The problem with this site is that it is greasy and charged at once. The target is a DUF167 domain-containing protein, and the binder is a nanobody, a single antibody domain that reaches out with three loops, CDR1 to CDR3, backed by its framework. Every pose and binding effect here is a computed estimate, and only experiments could confirm it.

Target: MKKTIEVFVKTDQPEFRIEQKEGRTIIFLRAKPENDAANRELVNELRKIYKDVKLLRGFNSKRKTLLIDE
Starting nanobody, our first working design: EVQLVESGGGVVQPGGSLRLSCVASRIDFSSKAMAWYRQTPGNQRDWLATISRWGNTLYADSVKGRFTVSRDNAKNTVYLQMNSLRPEDTALYYCRDFLGLYWGQGTLVTVSS

Predicted complex (target, then binder):
Amino acid sequence: MKKTIEVFVKTDQPEFRIEQKEGRTIIFLRAKPENDAANRELVNELRKIYKDVKLLRGFNSKRKTLLIDE
Amino acid sequence: EVQLVESGGGVVQPGGSLRLSCVASRIDFSSKAMAWYRQTPGNQRDWLATISRWGNTLYADSVKGRFTVSRDNAKNTVYLQMNSLRPEDTALYYCRDFLGLYWGQGTLVTVSS
Repeated sequence: MKKTIEVFVKTDQPEFRIEQKEGRTIIFLRAKPENDAANRELVNELRKIYKDVKLLRGFNSKRKTLLIDE
Repeated sequence: EVQLVESGGGVVQPGGSLRLSCVASRIDFSSKAMAWYRQTPGNQRDWLATISRWGNTLYADSVKGRFTVSRDNAKNTVYLQMNSLRPEDTALYYCRDFLGLYWGQGTLVTVSS
């Protein structure tokens, strides 16, 4: 079952973690702010709990739209 | 409305273990990814771990290797096995639908010598 979710990312962080507040999901990534490295970490980490994850929008933005397959 | 009841908290010595339980009702539990969080006074709730509907897991770096999340869909229950507990693990622990909005009252874990 596929659906879209919106997440916000922070790059160059000391550890992977997630905050969820006021309806927002903020994902803290270890990767440097290079677009490709952070986007790869985001997708790879979420693929641990979803069958598939694709980045639809926000390739160069802290606001990301993901297509997830549960 | 969704109801979430956390239990299993208590006082334990450093290096000890606890198993927390969370019973969810009024939710299609078997279709949801479930997650654990903890909160200390004056701080936001910190995400700890998520378990997918299929049993796959994702952990915050701070607890990886020490905490294990599991689920029993027949009992609408998610578990958090906490090993090698440290004083910094002292917190109020909550479960929730990972993408949901509702919180229970939490269960208190105190790690002190």

Numbering runs sequentially along each chain. On the target, F16, I18 and I49 offered hydrophobic surface, but E15, E45, K48, K51 and R30 sat close by. A binder side chain therefore had to find oil without stranding itself among charges. In the starting pose, the binder's W47 and L58 covered F16, F98 covered I18 and I49, and D61 formed a salt bridge with R30. Each mutant was compared with the working design of its moment.

## Mutant 1: L58I

The first swap was in CDR2, where the binder's L58 packed on the target's F16, E45, K48 and I49. Isoleucine is just as greasy, but it branches closer to the backbone.

Mutant L58I; the target binding was predicted to be diminished. I58 still packed on F16, K48 and I49, but contact with E45 was gone. The altered shape probably filled the spot less well. L58 stayed.

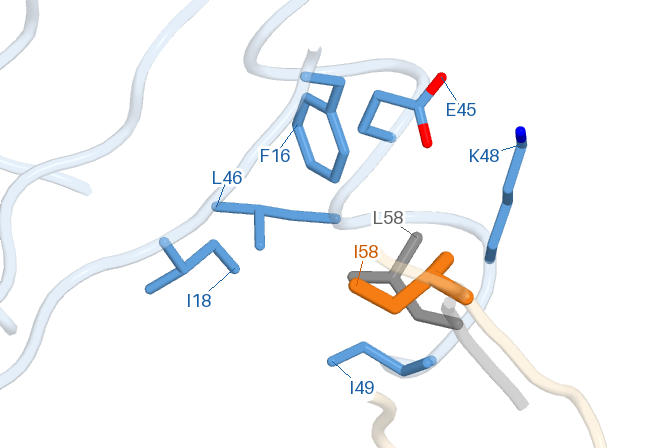
Close-up of L58I, with the old binder side chain in gray, the new one in orange and the target's F16, I18, E45, L46, K48 and I49 in blue. The close-ups each come from a single predicted structure, whose polar contacts are dashed; only those that persist from model to model count as bonds in the text.

## Mutant 2: L58E

The same leucine, with the same four target neighbors, was next swapped for glutamate, which carries a negative charge.

Binding to the target after L58E: sharply reduced, tentatively, by the model's estimate. No pose could be predicted with confidence, so there were no new contacts to read. A likely reason is that a charged group replaced a greasy one beside F16 and I49. The working design was unchanged.

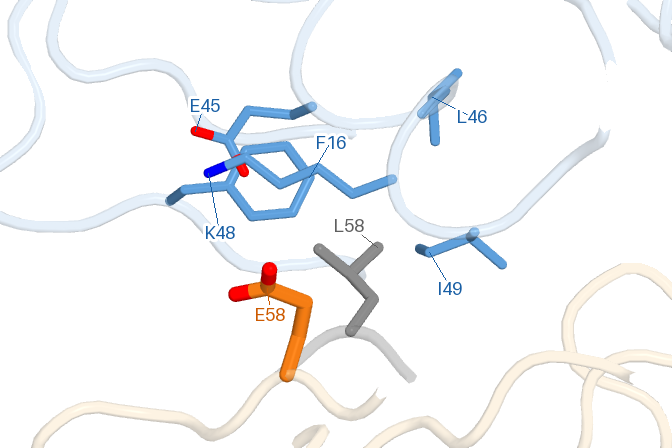
Close-up of L58E, with the target's F16, E45, L46, K48 and I49 drawn around the swapped side chain.

## Mutant 3: L58F

Phenylalanine kept position 58 greasy but made it larger, flat and aromatic. The leucine it replaced still touched F16, E45, K48 and I49.

Assessed L58F; the binder was predicted to underperform the working design by a wide margin. Again the model settled on no reliable pose. Since phenylalanine is hydrophobic, grease alone evidently wasn't enough, and its bulk may have been the trouble. Leucine stayed.

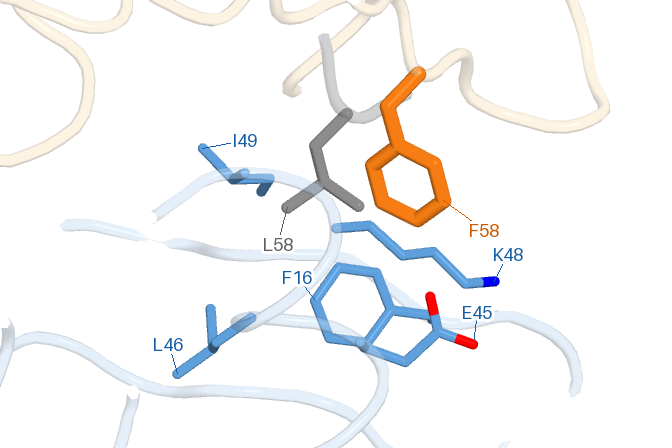
Close-up of L58F, showing the target's F16, E45, L46, K48 and I49 near the aromatic replacement.

## Mutant 4: G100T

We moved to CDR3. The binder's G100 had no steady contact with the target, and the swap gave it a small, polar side chain.

G100T is worth a look, because it was predicted to improve binding to the target. T100 itself still made no steady contact. Elsewhere, the binder's A33 now packed on Y50, Q44 packed on K21, and R45 paired backbone to backbone with Q20. In exchange, W47 lost R17, and L58 lost F16 and E45. Those shifts don't show how the threonine helped. G100T went into the working design.

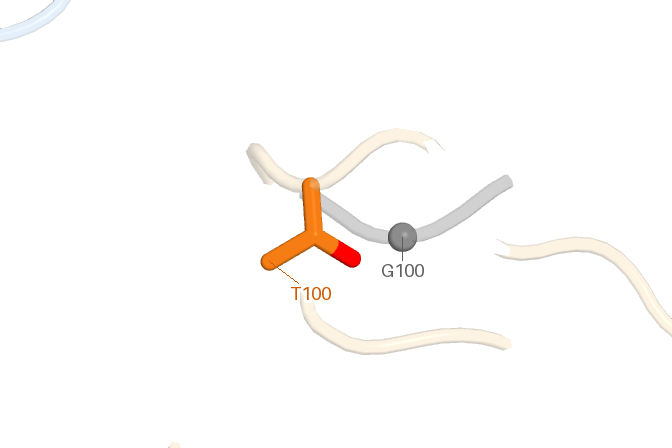
Close-up of G100T, old side chain position in gray and new in orange, with no target residue close enough to be drawn.

## Mutant 5: L58I

With T100 in place, the binder's L58 packed only on the target's I49. That made the isoleucine swap a fresh question.

Entry L58I, effect: predicted neutral for binding. I58 packed on K48 and I49. With less contact at stake, the two similar greasy side chains may simply have been interchangeable here. The working design kept its leucine.

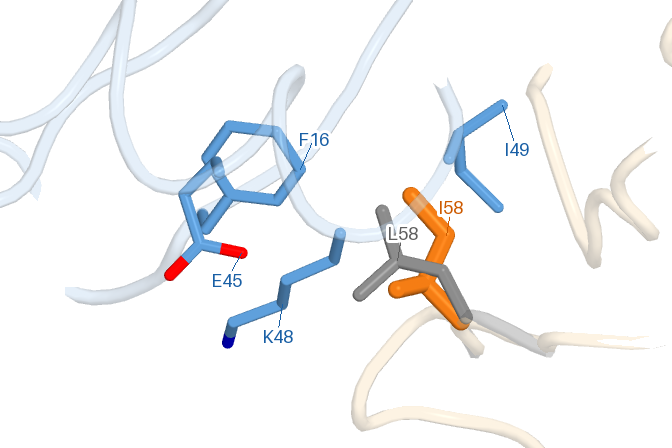
Close-up of L58I in the G100T background, with the target's F16, E45, K48 and I49 drawn.

## Mutant 6: L58Y

Tyrosine is aromatic like phenylalanine, with a polar hydroxyl added. It replaced the same L58, still resting on I49.

Variant L58Y, modelled against the target: a large predicted loss in affinity. No dependable pose came out. Tyrosine's size is a plausible cause, in keeping with the phenylalanine result, though no contacts were available to test that. L58 remained.

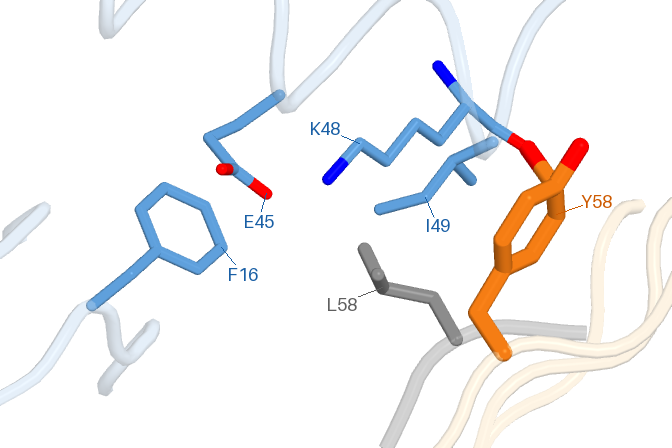
Close-up of L58Y, with the target's F16, E45, K48 and I49 shown beside the tyrosine.

## Mutant 7: L101D

Back in CDR3, the binder's L101 packed on the target's G23. The swap put a negatively charged aspartate there.

Mutant L101D; the target binding was predicted to be enhanced. D101 made no steady contact of its own. Elsewhere, the side chain of D61 hydrogen-bonded to the backbone of F16, while K64 came near R30, a pairing of like charges. Perhaps leucine gained little from its lone glycine partner, so losing that contact was cheap. L101D joined G100T in the working design.

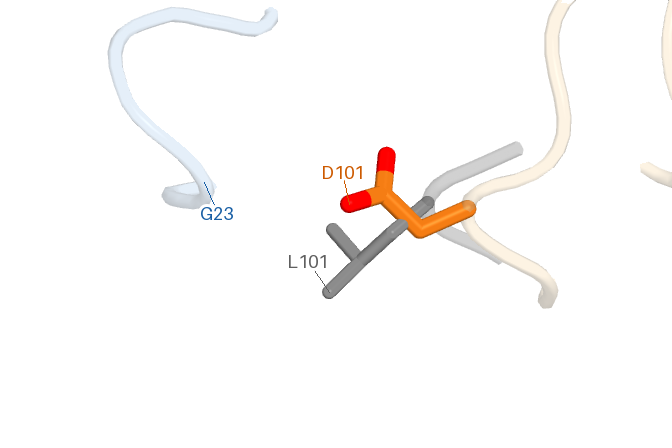
Close-up of L101D, with the target's G23 drawn next to the old and new side chains.

## Mutant 8: L99V

The binder's L99, also in CDR3, had a busy neighborhood: K3, I5, Y50, I68 and E70 on the target. Valine is greasy too, but shorter.

Binding to the target after L99V: much reduced, tentatively, in the prediction. V99 kept K3 and I5 but lost Y50, I68 and E70. The smaller side chain probably couldn't cover the same surface. Leucine stayed.

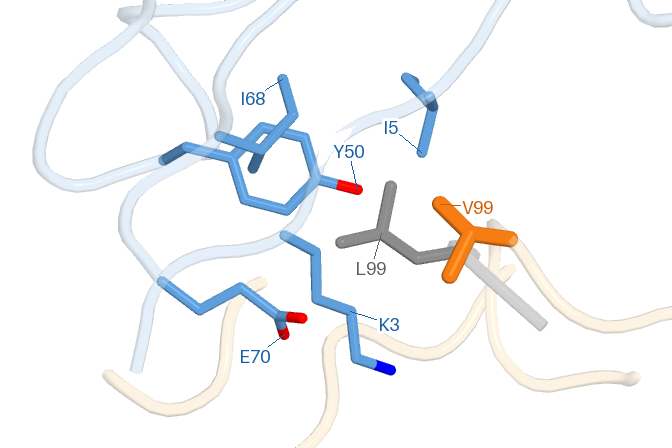
Close-up of L99V, with the target's K3, I5, Y50, I68 and E70 drawn.

## Mutant 9: L58F

Phenylalanine came back to position 58, now with T100 and D101 present. Here the binder's L58 packed on F16, E45 and I49.

Assessed L58F; the binder was again predicted to fall far short of the working design. This time there was a pose to read. F58 packed on K48 and I49, and R53 gained a hydrogen bond to the backbone of E70. But S52 lost I49, and D61 lost its bond to the backbone of F16. The bulkier ring may have disturbed its neighbors. The working design held.

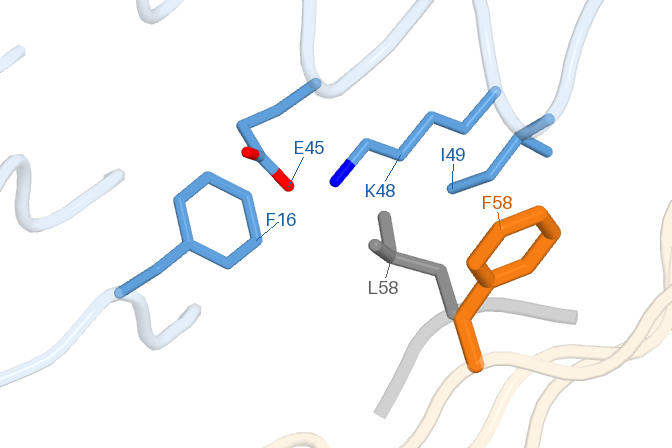
Close-up of L58F in the later background, with the target's F16, E45, K48 and I49 drawn.

## Mutant 10: S52I

The binder's S52 is a small CDR2 residue that packed on the target's I49. Isoleucine is larger and greasier, which sounds attractive next to another isoleucine.

S52I is worth a look, because it was predicted to impair binding to the target severely. No pose was reliable. The extra bulk may not have been accommodated, even with a greasy partner at hand. S52 stayed.

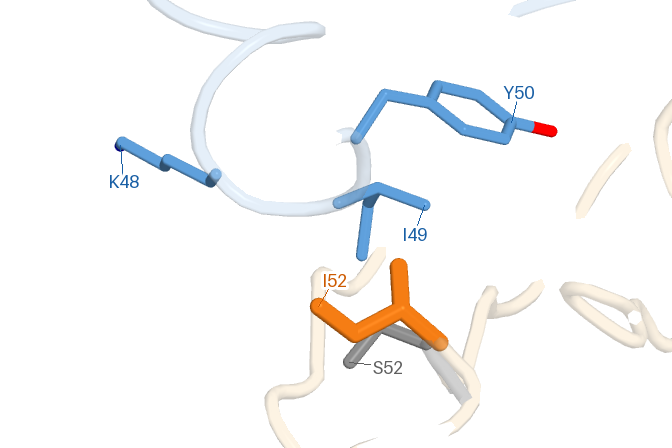
Close-up of S52I, the variant laid onto the earlier design's pose, with the target's K48, I49 and Y50 drawn.

## Mutant 11: K32N

In CDR1, the binder's positively charged K32 was only marginally in contact with the target's E70. Asparagine is polar but neutral.

Entry K32N, effect: predicted strongly unfavorable for binding. N32 was just as marginal against E70, and A33 gained a backbone hydrogen bond to that same glutamate. The contacts alone don't account for so large a drop, though losing a positive charge near a negative one may be part of it. K32 was kept.

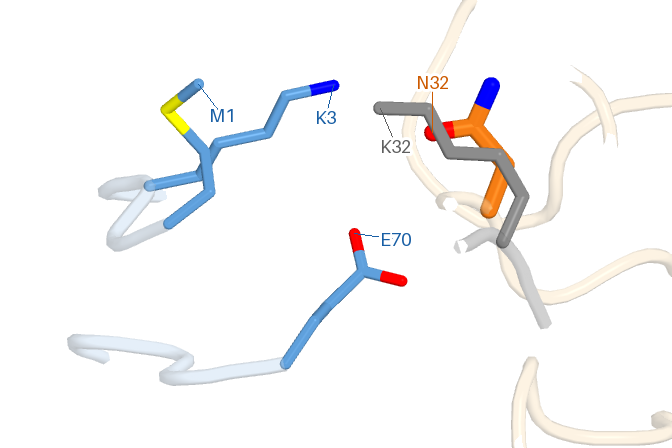
Close-up of K32N, with the target's M1, K3 and E70 drawn.

## Mutant 12: S52Q

Glutamine at position 52 kept the polarity of serine but added length. The old residue still packed on I49.

Variant S52Q, modelled against the target: a large predicted loss in affinity. No trustworthy pose emerged. Staying polar evidently didn't rescue the swap, which again points, tentatively, to size. Serine remained.

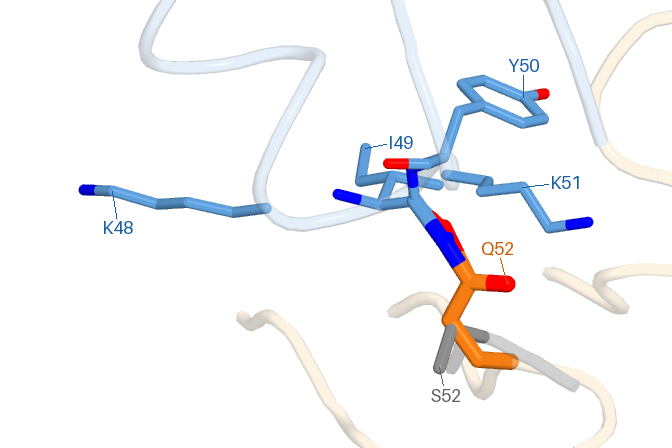
Close-up of S52Q, with the target's K48, I49, Y50 and K51 drawn.

## Mutant 13: L58A

Alanine trimmed position 58 almost to nothing. The leucine had been packing on F16, E45 and I49.

Mutant L58A; the target binding was predicted to be greatly diminished. A58 made no steady contact. D61 also lost both its hydrogen bond to the backbone of F16 and its salt bridge with R30. Alanine is probably too small to cover this greasy patch. The working design kept L58.

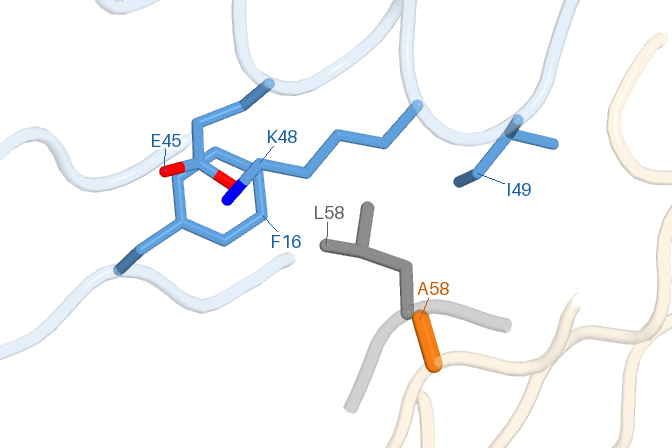
Close-up of L58A, with the target's F16, E45, K48 and I49 drawn around the shortened side chain.

## Mutant 14: L99F

Where valine had shortened position 99, phenylalanine enlarged it. L99 still touched K3, I5, Y50, I68 and E70.

Binding to the target after L99F: much reduced, tentatively, in the prediction. F99 held K3, I5 and Y50 but lost I68 and E70, and W54 let go of K51. The broad ring seems to have suited this spot less well than leucine. L99 stayed.

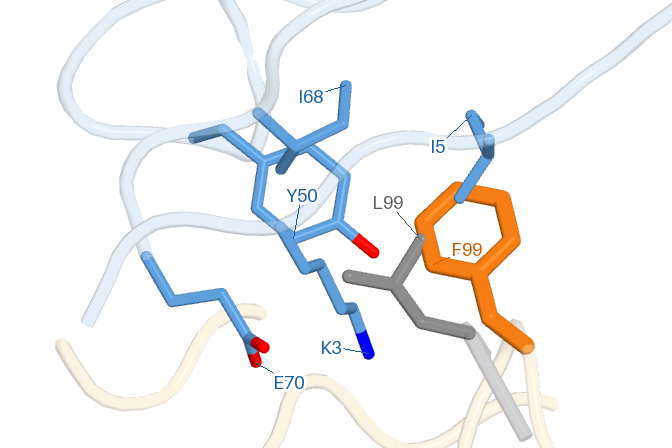
Close-up of L99F, with the target's K3, I5, Y50, I68 and E70 drawn.

## Mutant 15: S52F

Position 52 now received a large aromatic ring in place of the serine that packed on I49.

Assessed S52F; the binder was predicted to underperform the working design badly. The model gave no firm pose. Bulk is again the simplest suspect, but only an inference. Serine stayed.

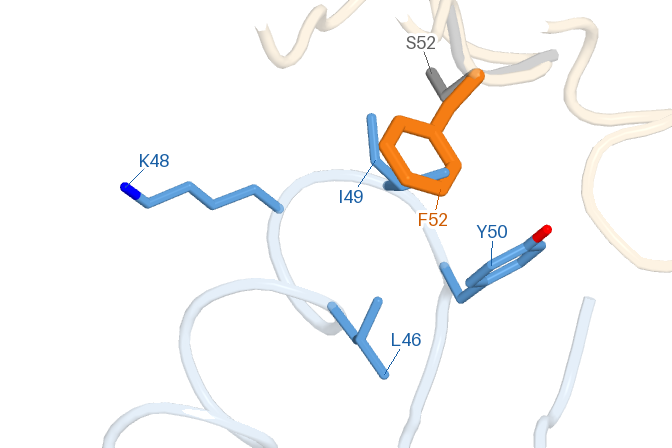
Close-up of S52F, the variant laid onto the earlier design's pose, with the target's L46, K48, I49 and Y50 drawn.

## Mutant 16: S52Y

Tyrosine offered the same kind of ring with a hydroxyl attached, again replacing the serine on I49.

S52Y is worth a look, because it was predicted to impair binding to the target severely. There was no secure pose here either. A polar group on the ring didn't offset whatever the ring cost, presumably through its size. The working design was unchanged.

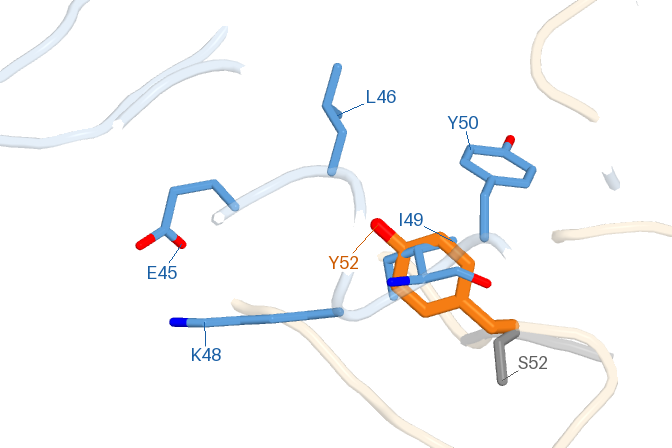
Close-up of S52Y, the variant laid onto the earlier design's pose, with the target's E45, L46, K48, I49 and Y50 drawn.

## Mutant 17: R96N

At the start of CDR3, the binder's R96 hydrogen-bonded to the target's Q20. Asparagine is shorter and uncharged.

Entry R96N, effect: predicted favorable for binding. N96 made no steady contact, so the old bond was lost. Nearby, though, D97 formed a salt bridge with K3, and F98 gained a backbone hydrogen bond to K3 and packing on L46. D61 lost its bond to the backbone of F16, and L99 lost I68. The new pairing of opposite charges probably helped. R96N entered the working design, alongside G100T and L101D.

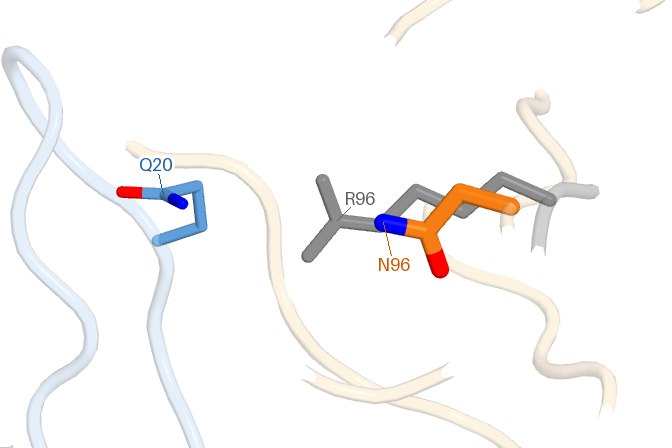
Close-up of R96N, with the target's Q20 drawn beside the old and new side chains.

## Mutant 18: S52R

Arginine brought length and a positive charge to position 52, where serine packed on I49.

Variant S52R, modelled against the target: a predicted loss in affinity, plain but not drastic. The side chain of R52 hydrogen-bonded to the backbone of I49 and packed on K51, while A33 lost Y50. Placing one positive charge against another may have offset the new bond. S52 stayed.

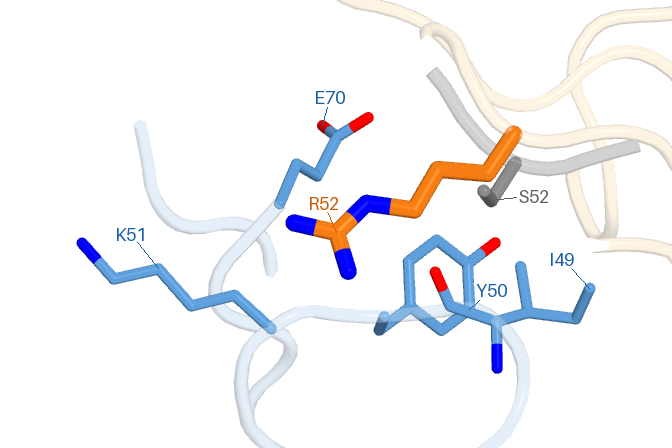
Close-up of S52R, with the target's I49, Y50, K51 and E70 drawn.

## What this target wants

The best design overall was the start plus G100T, L101D and R96N, predicted to bind far better than the start.

Final design: EVQLVESGGGVVQPGGSLRLSCVASRIDFSSKAMAWYRQTPGNQRDWLATISRWGNTLYADSVKGRFTVSRDNAKNTVYLQMNSLRPEDTALYYCNDFLTDYWGQGTLVTVSS

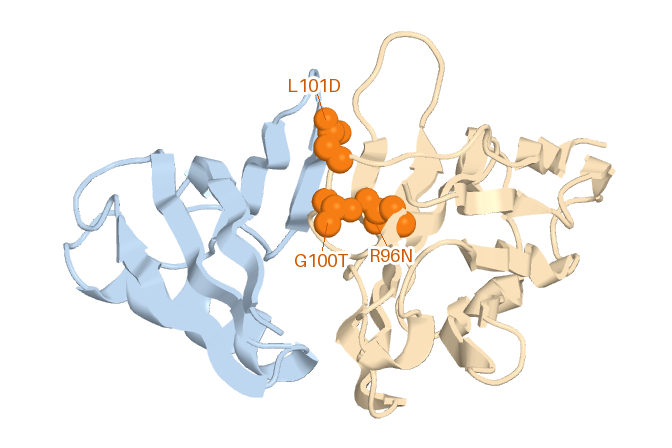
The whole final complex, target in pale blue and binder in pale orange, with the side chains that differ from the start as orange spheres.

The predictions favor a medium-sized, greasy side chain at binder position 58, against I49 and sometimes F16. Leucine served throughout, and isoleucine was worse once and equal once. Alanine, glutamate and the aromatic rings all fared far worse. Position 99 also favored leucine, facing I5, L46 and Y50 in the final pose, over both valine and phenylalanine.

Position 52 favored small serine on I49. Every larger replacement lost, whether greasy, polar or charged, although arginine lost least, so size isn't the whole story. Position 32 favored lysine over asparagine, and the final model pairs it with E70.

Elsewhere in CDR3, the final model has D97 bridging to K3, D101 hydrogen-bonding to Q20, and F98 covering I18, L46, I49 and Y50. Threonine at 100, aspartate at 101 and asparagine at 96 each helped in prediction, but only one replacement was tried at each, and none made a steady contact when introduced. Treat those as good leads rather than rules. For this target, the predictions favor fitted grease over I49 and its neighbors and opposite charges at K3 and E70. They warn against bulk at 52 and against rings at 58 or 99.